Interviewer: How does a nanobody grip a helical surface where greasy leucine and methionine side chains lie beside acidic ones? That is the problem posed by this MarR family winged helix-turn-helix transcriptional regulator from Bacteroidales.

The target is: MDNEMISKMGFMMEQALGSMTSLLAAGFKAQGIDLPHSQYAVLRLLYTCNEPLTQIKIAEILKKDASAIKRTVDILERKGLVERKALNGRTNCVICTDKAFALKDAVTATANETLQMIFCDFTNEELKDFANILNRISESKNG

The starting nanobody is: DVQLQASGGGSVQAGGSLRLSCVASQNIFSRGFGGWYRQVPGSQRERVALIGYYRSNYAGSVEGRFTISRDNAKNSIYLQMNNLKPEDSAVYYCRALAEGQYWGQGTQVTVSS

Folding the sequences together gives this model.
């Protein structure tokens, strides 16, 4: 195992993610949608989840601290894209508004085109292996 | 059955320009991506530029010098290559990516110093 190669993998992943998130945000901006990546990440999760999510659950899924998610949800709420709704007496969930649902098709189509441009040169086998590696990294609990 | 025909290659001095054309036998470029790729012997084919519905994408080595465009009325995509360098010498291939993927035959670009 090449220790120099492994020591660079964290940096390489950061650079790849930064490039991807920059391209996504630029795509939204070109379509007149003001949606920085942190806000897109929350909104995408809410678009795809079939049940209400608390801010704590959103933070858990996205691997972000709770205060970062709270700030993002606050911004989305000020933009009229989400609202907080009581799930029970002491717990609120975050749900999309009609305004967010009106954006869903444009946001989804722009993101899908951007991701297809990023990944279209890899074989299905390469993408399968990459997804498996990413899943194994994401499931690691040894911090 | 979709066929792509690339043309416009040739020899040019460094600093010069060429314009590649790729015409499809069907109206395919309006339904997906168009692209230009290049290959030198012994290397993998590499992306040069893509054009989609919402945006274009360029390899870093050609950004600012090359421009991809699309004319759906002519079932065509183009690659305008300016300020050519010897390292741009390659066989250039056009690609359509829609319901499947389709490749044109290559057209040689040779840039002499």
């Amino acid at each position: 195992m090449d220790n120099e190669m492994i020591s660079k993998m964290g940096f390489m992943m950061e650079q790849a993610l930064g490039s991807m998130t920059s391209l996504l945000a630029a795509g939204f901006k070109a379509q007149g949608i003001d949606l920085p990546h942190s806000q897109y990440a929350v909104l995408r999760l809410l678009y795809t989840c079939n049940e209400p999510l608390t801010q704590i659950k959103i933070a858990e899924i996205l691997k972000k601290d709770a205060s970062a998610i709270k700030r993002t949800v606050d911004i989305l709420e000020r933009k009229g894209l989400v609202e907080r709704k009581a799930l029970n007496g002491r717990t609120n969930c975050v749900i999309c508004t009609d305004k967010a649902f009106a954006l869903k098709d444009a946001v989804t189509a722009t993101a899908n085109e951007t991701l297809q441009m990023i990944f279209c040169d890899f074989t299905n086998e390469e993408l399968k292996d990459f997804a498996n590696i990413l899943n194994r990294i994401s499931e690691s609990k040894n911090g | 059955d979709v066929q792509l025909q690339a043309s416009g290659g040739g020899s040019v001095q460094a600093g010069g320009s060429l314009r590649l054309s790729c015409v499809a036998s069907q109206n395919i470029f309006s339904r997906g991506f168009g692209g230009w790729y290049r290959q030198v012997p012994g290397s993998q084919r590499e992306r040069v530029a893509l054009i989609g519905y919402y945006r274009s994408n360029y390899a870093g080595s050609v950004e600012g010098r090359f421009t991809i465009s699309r004319d759906n009325a002519k079932n065509s995509i183009y690659l305008q290559m300016n300020n050519l360098k010897p390292e741009d010498s390659a066989v250039y291939y056009c690609r359509a990516l829609a319901e499947g993927q389709y490749w044109g035959q290559g057209t040689q670009v040779t840039v002499s110093s």

Designer: It has to cover the nonpolar patch while giving the polar groups partners. Every structure here, and every verdict on whether binding strengthens, weakens or holds, is computed rather than measured. Numbering runs sequentially along each chain and follows no antibody scheme.

Interviewer: In the binder's CDR3, Arg95 forms a salt bridge with target Asp121. What does Arg95→Tyr do?

Designer: It is predicted to be very harmful. No reliable binding arrangement emerges, perhaps because a rigid ring fits poorly here.

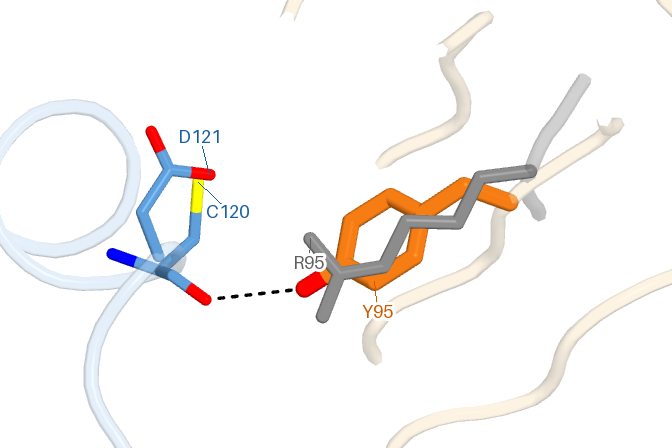
Arg95→Tyr near target Cys120 and Asp121, with the old side chain gray, the new one orange and target residues blue. In every panel, a dashed line is a polar contact in that particular model; only those that persist from model to model count as bonds in the text.

Interviewer: Gly52, in CDR2, just brushes target Glu113 and Met117. What about Gly52→Ser?

Designer: That is predicted to be strongly harmful, and the complex becomes uncertain. There may be little room for a side chain.

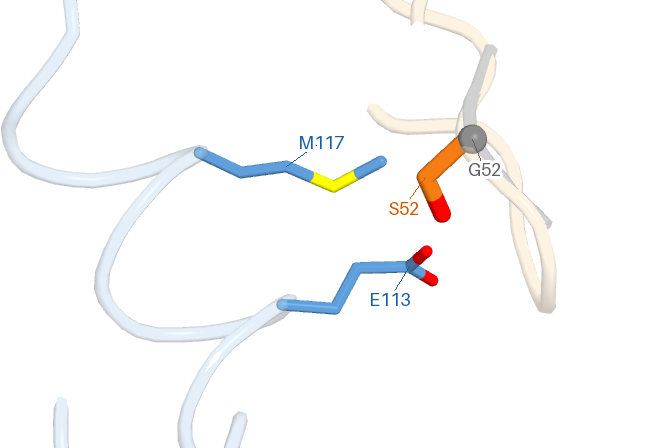
Gly52→Ser, overlaid on the earlier pose, beside target Glu113 and Met117.

Interviewer: And Gly52→Ala, at the same spot?

Designer: Also very harmful in the prediction, with no dependable pose. Since even a methyl group is rejected, the loop probably needs glycine's small size or backbone freedom.

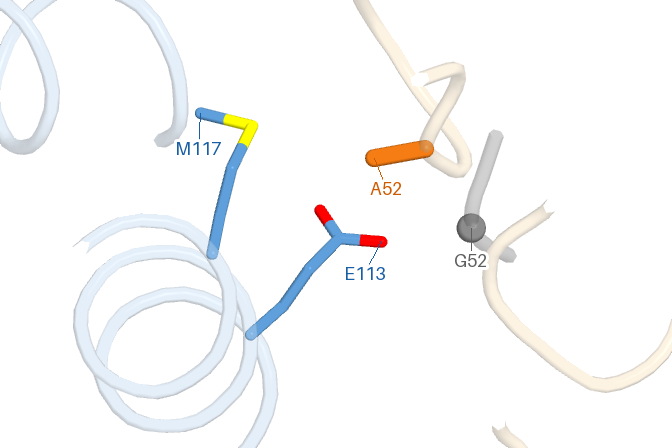
Gly52→Ala beside target Glu113 and Met117.

Interviewer: CDR2's Arg55 lies against target Leu23 and Met117, hydrogen-bonds to the Leu23 backbone, and bonds to Glu113 through its own backbone. How does Arg55→Thr fare?

Designer: The prediction is a very harmful change. The nanobody finds no convincing placement, possibly because short, branched threonine cannot reach the Leu23 backbone.

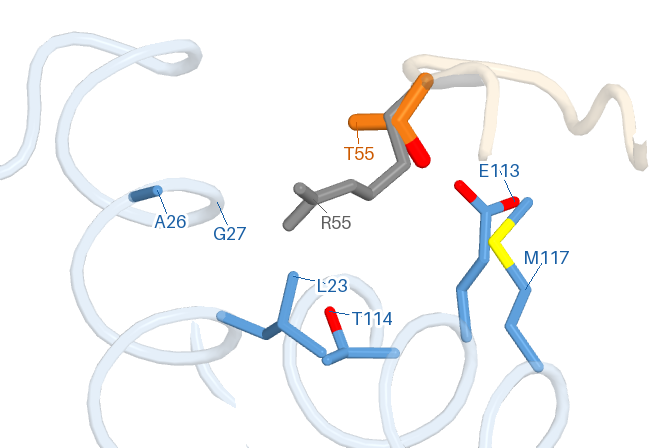
Arg55→Thr, overlaid on the earlier pose, near target Leu23, Glu113 and Met117.

Interviewer: Tyr53, in the same loop, makes a backbone hydrogen bond to target Glu113. What follows from Tyr53→Asn?

Designer: It is predicted to be very helpful, and this candidate becomes the running best. The backbone bond stays, binder Tyr54 gains a backbone hydrogen bond to target Gln31, and binder Arg55 now touches and hydrogen-bonds to target Thr114. The smaller residue may let its neighbours settle against the helices.

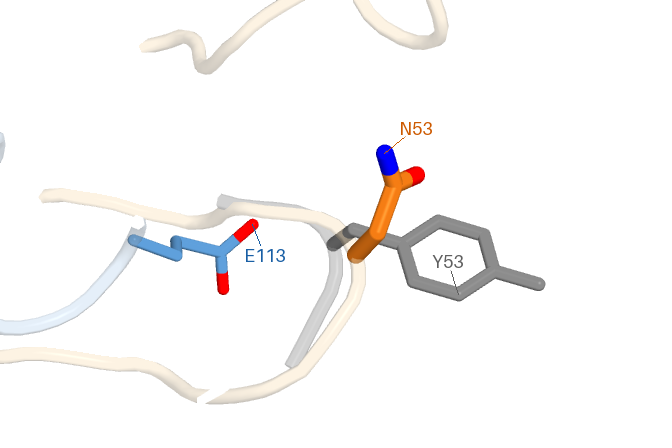
Tyr53→Asn beside target Glu113.

Interviewer: Take Leu50→Glu, Gly52→Ser and Tyr54→Phe together, all in CDR2. Leu50 rests on target Met117, and Gly52 grazes Glu113 and Met117. Tyr54 covers target Gln31, Ala109, Thr110 and Glu113.

Designer: The combination is predicted to be very harmful, leaving no trustworthy pose. Ser52 is a suspect, given its effect alone, but the blame cannot be divided.

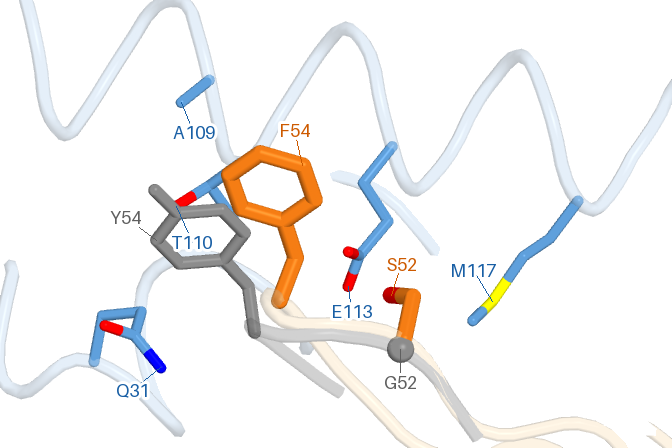
Tyr54→Phe and Gly52→Ser, overlaid on the earlier pose, near target Gln31, Thr110, Glu113 and Met117.

Interviewer: In the running best, Arg55 hydrogen-bonds with target Leu23, Glu113 and Thr114 and leans on Thr114 and Met117. What of Arg55→Asn?

Designer: Predicted to be helpful, it is carried forward. Asparagine keeps those hydrogen bonds and nestles against target Leu23, Gly27 and Met117, while binder Asn57 gains contact with Leu23. A compact amide seems to supply the polar contacts while fitting closer to the helix.

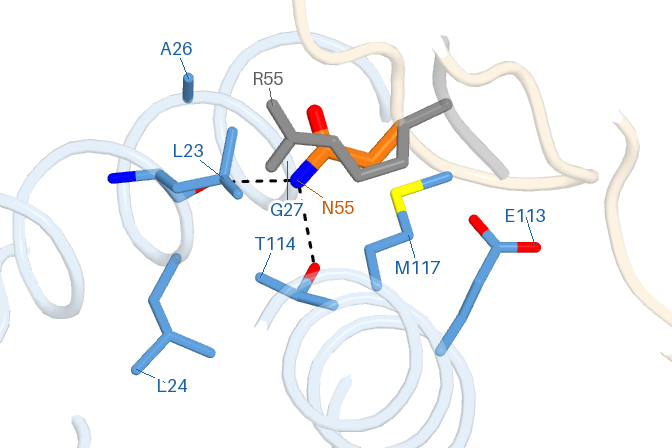
Arg55→Asn among target Leu23, Gly27, Glu113, Thr114 and Met117.

Interviewer: CDR1's Phe33 sits against target Gln116, Met117 and Cys120. Suppose Phe33→Ile comes with Leu50→Tyr and Gly52→Ser, both beside Met117.

Designer: Together they are predicted to be severely harmful. No credible complex forms, and with Ser52 present again, we learn little about the other two.

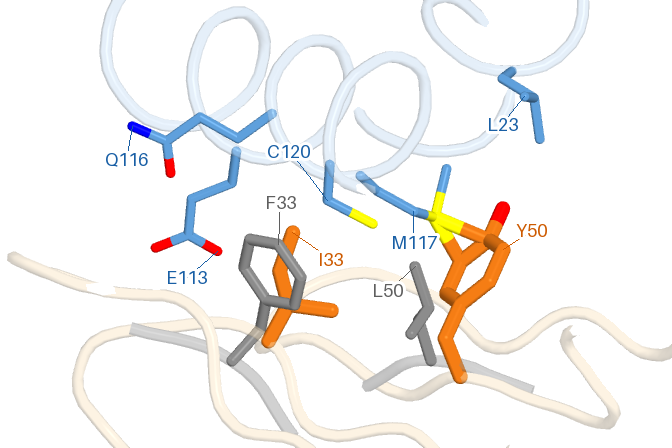
Phe33→Ile and Leu50→Tyr near target Gln116, Met117 and Cys120.

Interviewer: In CDR2, Ser56 skims target Leu23 and Met117, and Asn57 rests on Leu23. CDR3's Leu97 hardly reaches target Cys120. What about Ser56→Ile, Asn57→Asp and Leu97→Asn?

Designer: This candidate is predicted to be helpful, so all three enter the running best. Asp57 still rests on Leu23, Ile56 only grazes it, and Asn97 only grazes Cys120. Binder Arg95 gains packing against Cys120. These modest shifts single out no substitution.

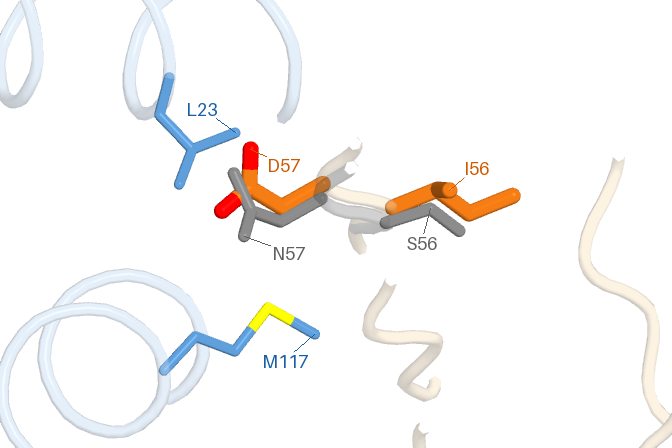
Asn57→Asp and Ser56→Ile near target Leu23 and Met117.

Interviewer: What does Leu50→Tyr do alone, where leucine meets target Met117?

Designer: It is predicted to be harmful. Tyrosine reaches both Met117 and Cys120, but binder Tyr54 loses its backbone bond to target Gln31. The extra bulk may nudge the loop out of position.

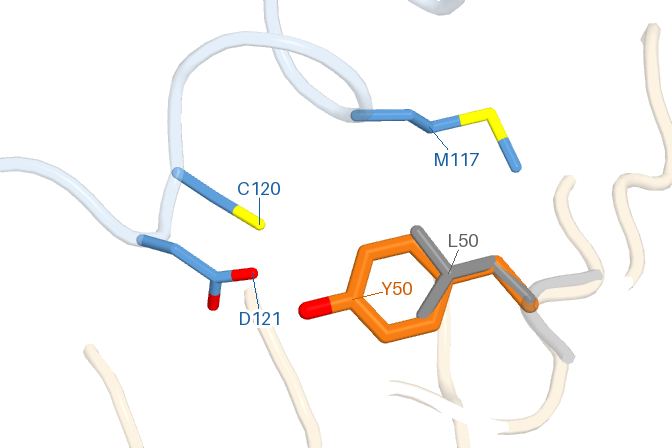
Leu50→Tyr near target Met117, Cys120 and Asp121.

Interviewer: Asp57 lies against target Leu23. What happens with Asp57→Asn?

Designer: The reversal is predicted to be harmful, which supports a contribution from aspartate itself. Asn57 scarcely meets Leu23, binder Asn55 stops packing there, and Tyr54 loses its bond to target Gln31. Aspartate may help shape the loop, though these contacts do not explain why a charge is preferred.

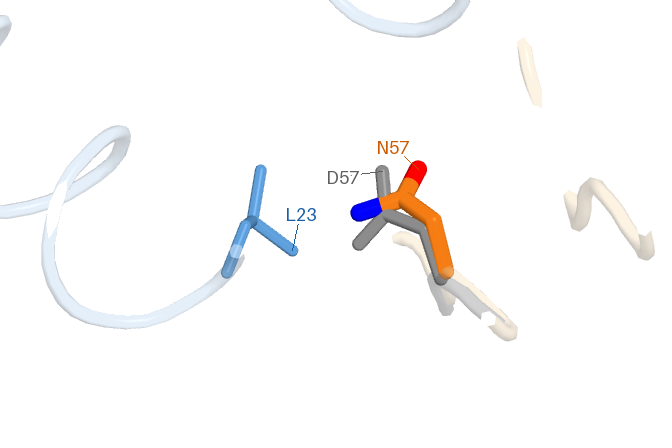
Asp57→Asn beside target Leu23.

Interviewer: Consider Leu50→Trp, Asn55→Ile and Arg95→Leu. Leu50 touches target Met117, the Asn55 side chain bonds to target Leu23 and Thr114, and Arg95 engages target Cys120 and Asp121.

Designer: As a set, they are predicted to be harmful. Trp50 spreads over Leu23, Met117 and Cys120, and binder Gln101 gains a bond to the Cys120 backbone. However, Ile55 packs without side-chain hydrogen bonds, and Leu95 merely brushes Cys120. The binder's framework Arg47 also loses its bond to the Met117 backbone and its salt bridge with Asp121. Added nonpolar contact apparently fails to repay the polar losses.

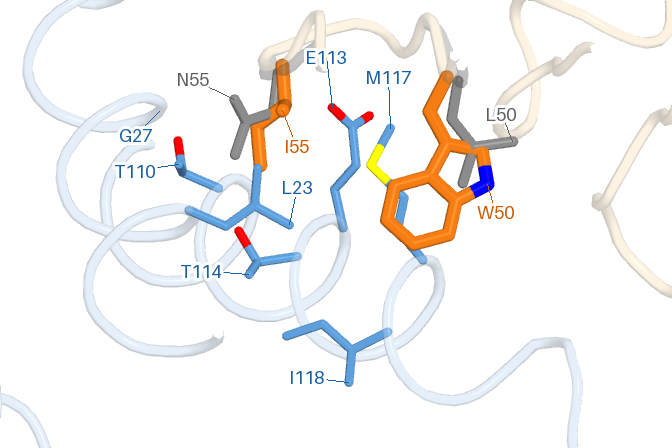
Asn55→Ile and Leu50→Trp near target Leu23, Gly27, Thr114 and Met117.

Interviewer: Tyr54 spans target Gln31, Ala109, Thr110 and Glu113. How about Tyr54→Val?

Designer: Very harmful, according to the prediction. Valine touches target Gly27, Gln31, Thr110 and Glu113 but loses Ala109 and the backbone bond to Gln31, while binder Asn55 comes away from Gly27. It is probably too short to span the helices as the ring does.

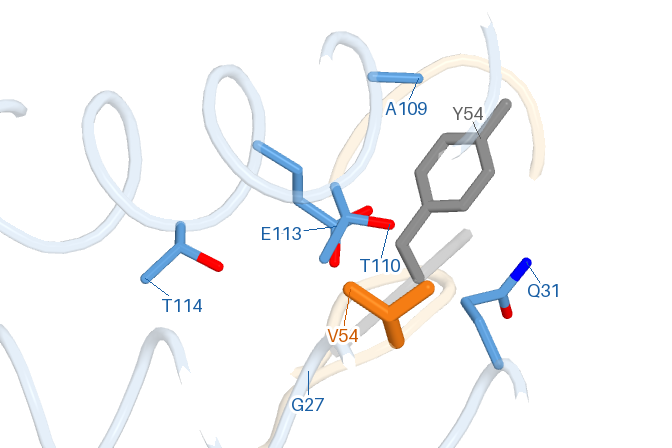
Tyr54→Val among target Gly27, Gln31, Ala109, Thr110 and Glu113.

Interviewer: What about Phe33→Tyr, Asn53→Leu and Asn55→Tyr? Phe33 covers target Gln116, Met117 and Cys120, both asparagines make backbone bonds to Glu113, and Asn55 also bonds to Leu23 and Thr114.

Designer: That trio is predicted to be highly harmful, and the pose is unresolved. Crowding at position 55 is plausible, but any of the three could be responsible.

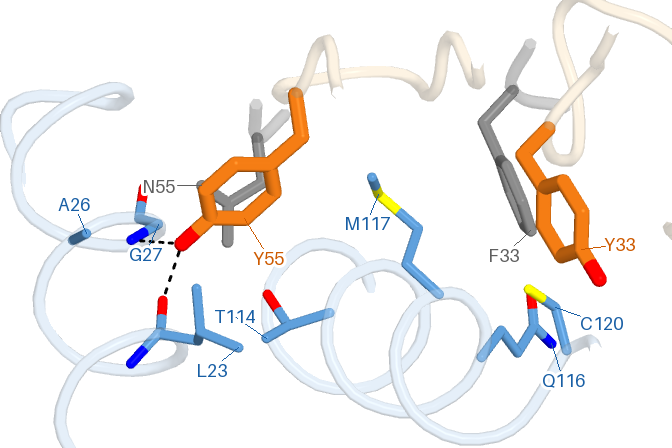
Asn55→Tyr and Phe33→Tyr near target Leu23, Thr114, Gln116, Met117 and Cys120.

Interviewer: Arg95 touches target Cys120, bonds to its backbone and pairs with Asp121. What does Arg95→Thr do?

Designer: It is predicted to be harmless, and the running best stays as it is. Threonine makes no lasting target contact, so arginine's interactions look dispensable in this design. That suggests tyrosine's trouble here comes from its ring more than from the missing charge.

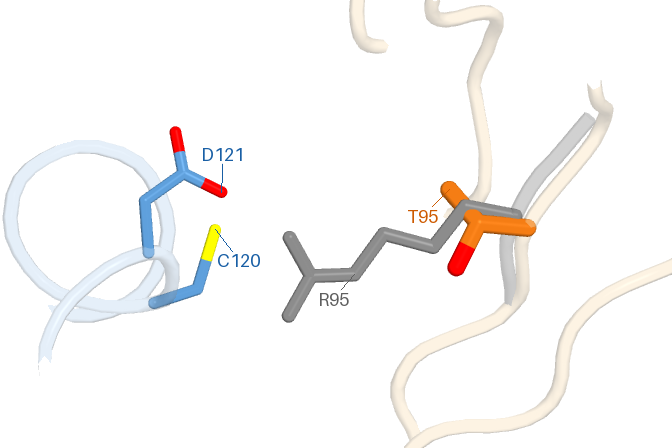
Arg95→Thr near target Cys120 and Asp121.

Interviewer: Which design is best overall?

Designer: The one carrying Tyr53→Asn, Arg55→Asn, Ser56→Ile, Asn57→Asp and Leu97→Asn. It is predicted to bind far better than the start, with a confidently modelled interface.

Its sequence is: DVQLQASGGGSVQAGGSLRLSCVASQNIFSRGFGGWYRQVPGSQRERVALIGNYNIDYAGSVEGRFTISRDNAKNSIYLQMNNLKPEDSAVYYCRANAEGQYWGQGTQVTVSS

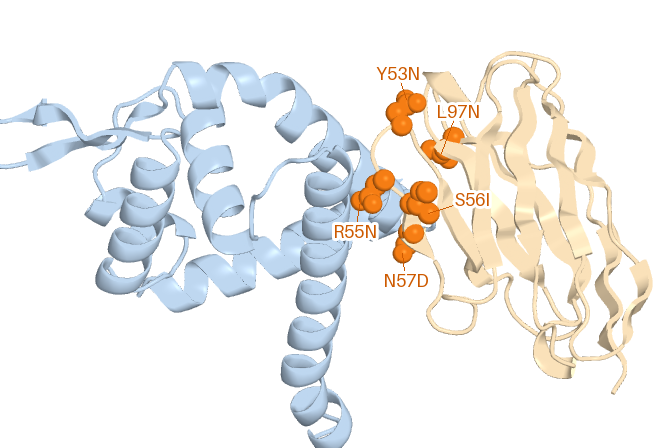
The final complex, with the target pale blue, the binder pale orange and side chains that differ from the start as orange spheres.

Interviewer: So what does this target want from a binder?

Designer: The predictions favor a closely fitting CDR2, with glycine at 52, compact asparagines at 53 and 55, a broad tyrosine at 54 and aspartate at 57. The backbone of positions 53 to 55 holds target Glu113, while the Asn55 amide bonds to target Leu23 and Thr114. Nonpolar Phe33 and Leu50 cover target Met117, and framework Tyr37 and Arg47 give target Asp121 its polar partners, although of these four only Leu50 is varied alone. Position 95 accepts arginine or threonine. The predictions disfavor a side chain at 52, tyrosine at 50 or 95, valine at 54, threonine at 55, and trading hydrogen bonds for greasy bulk.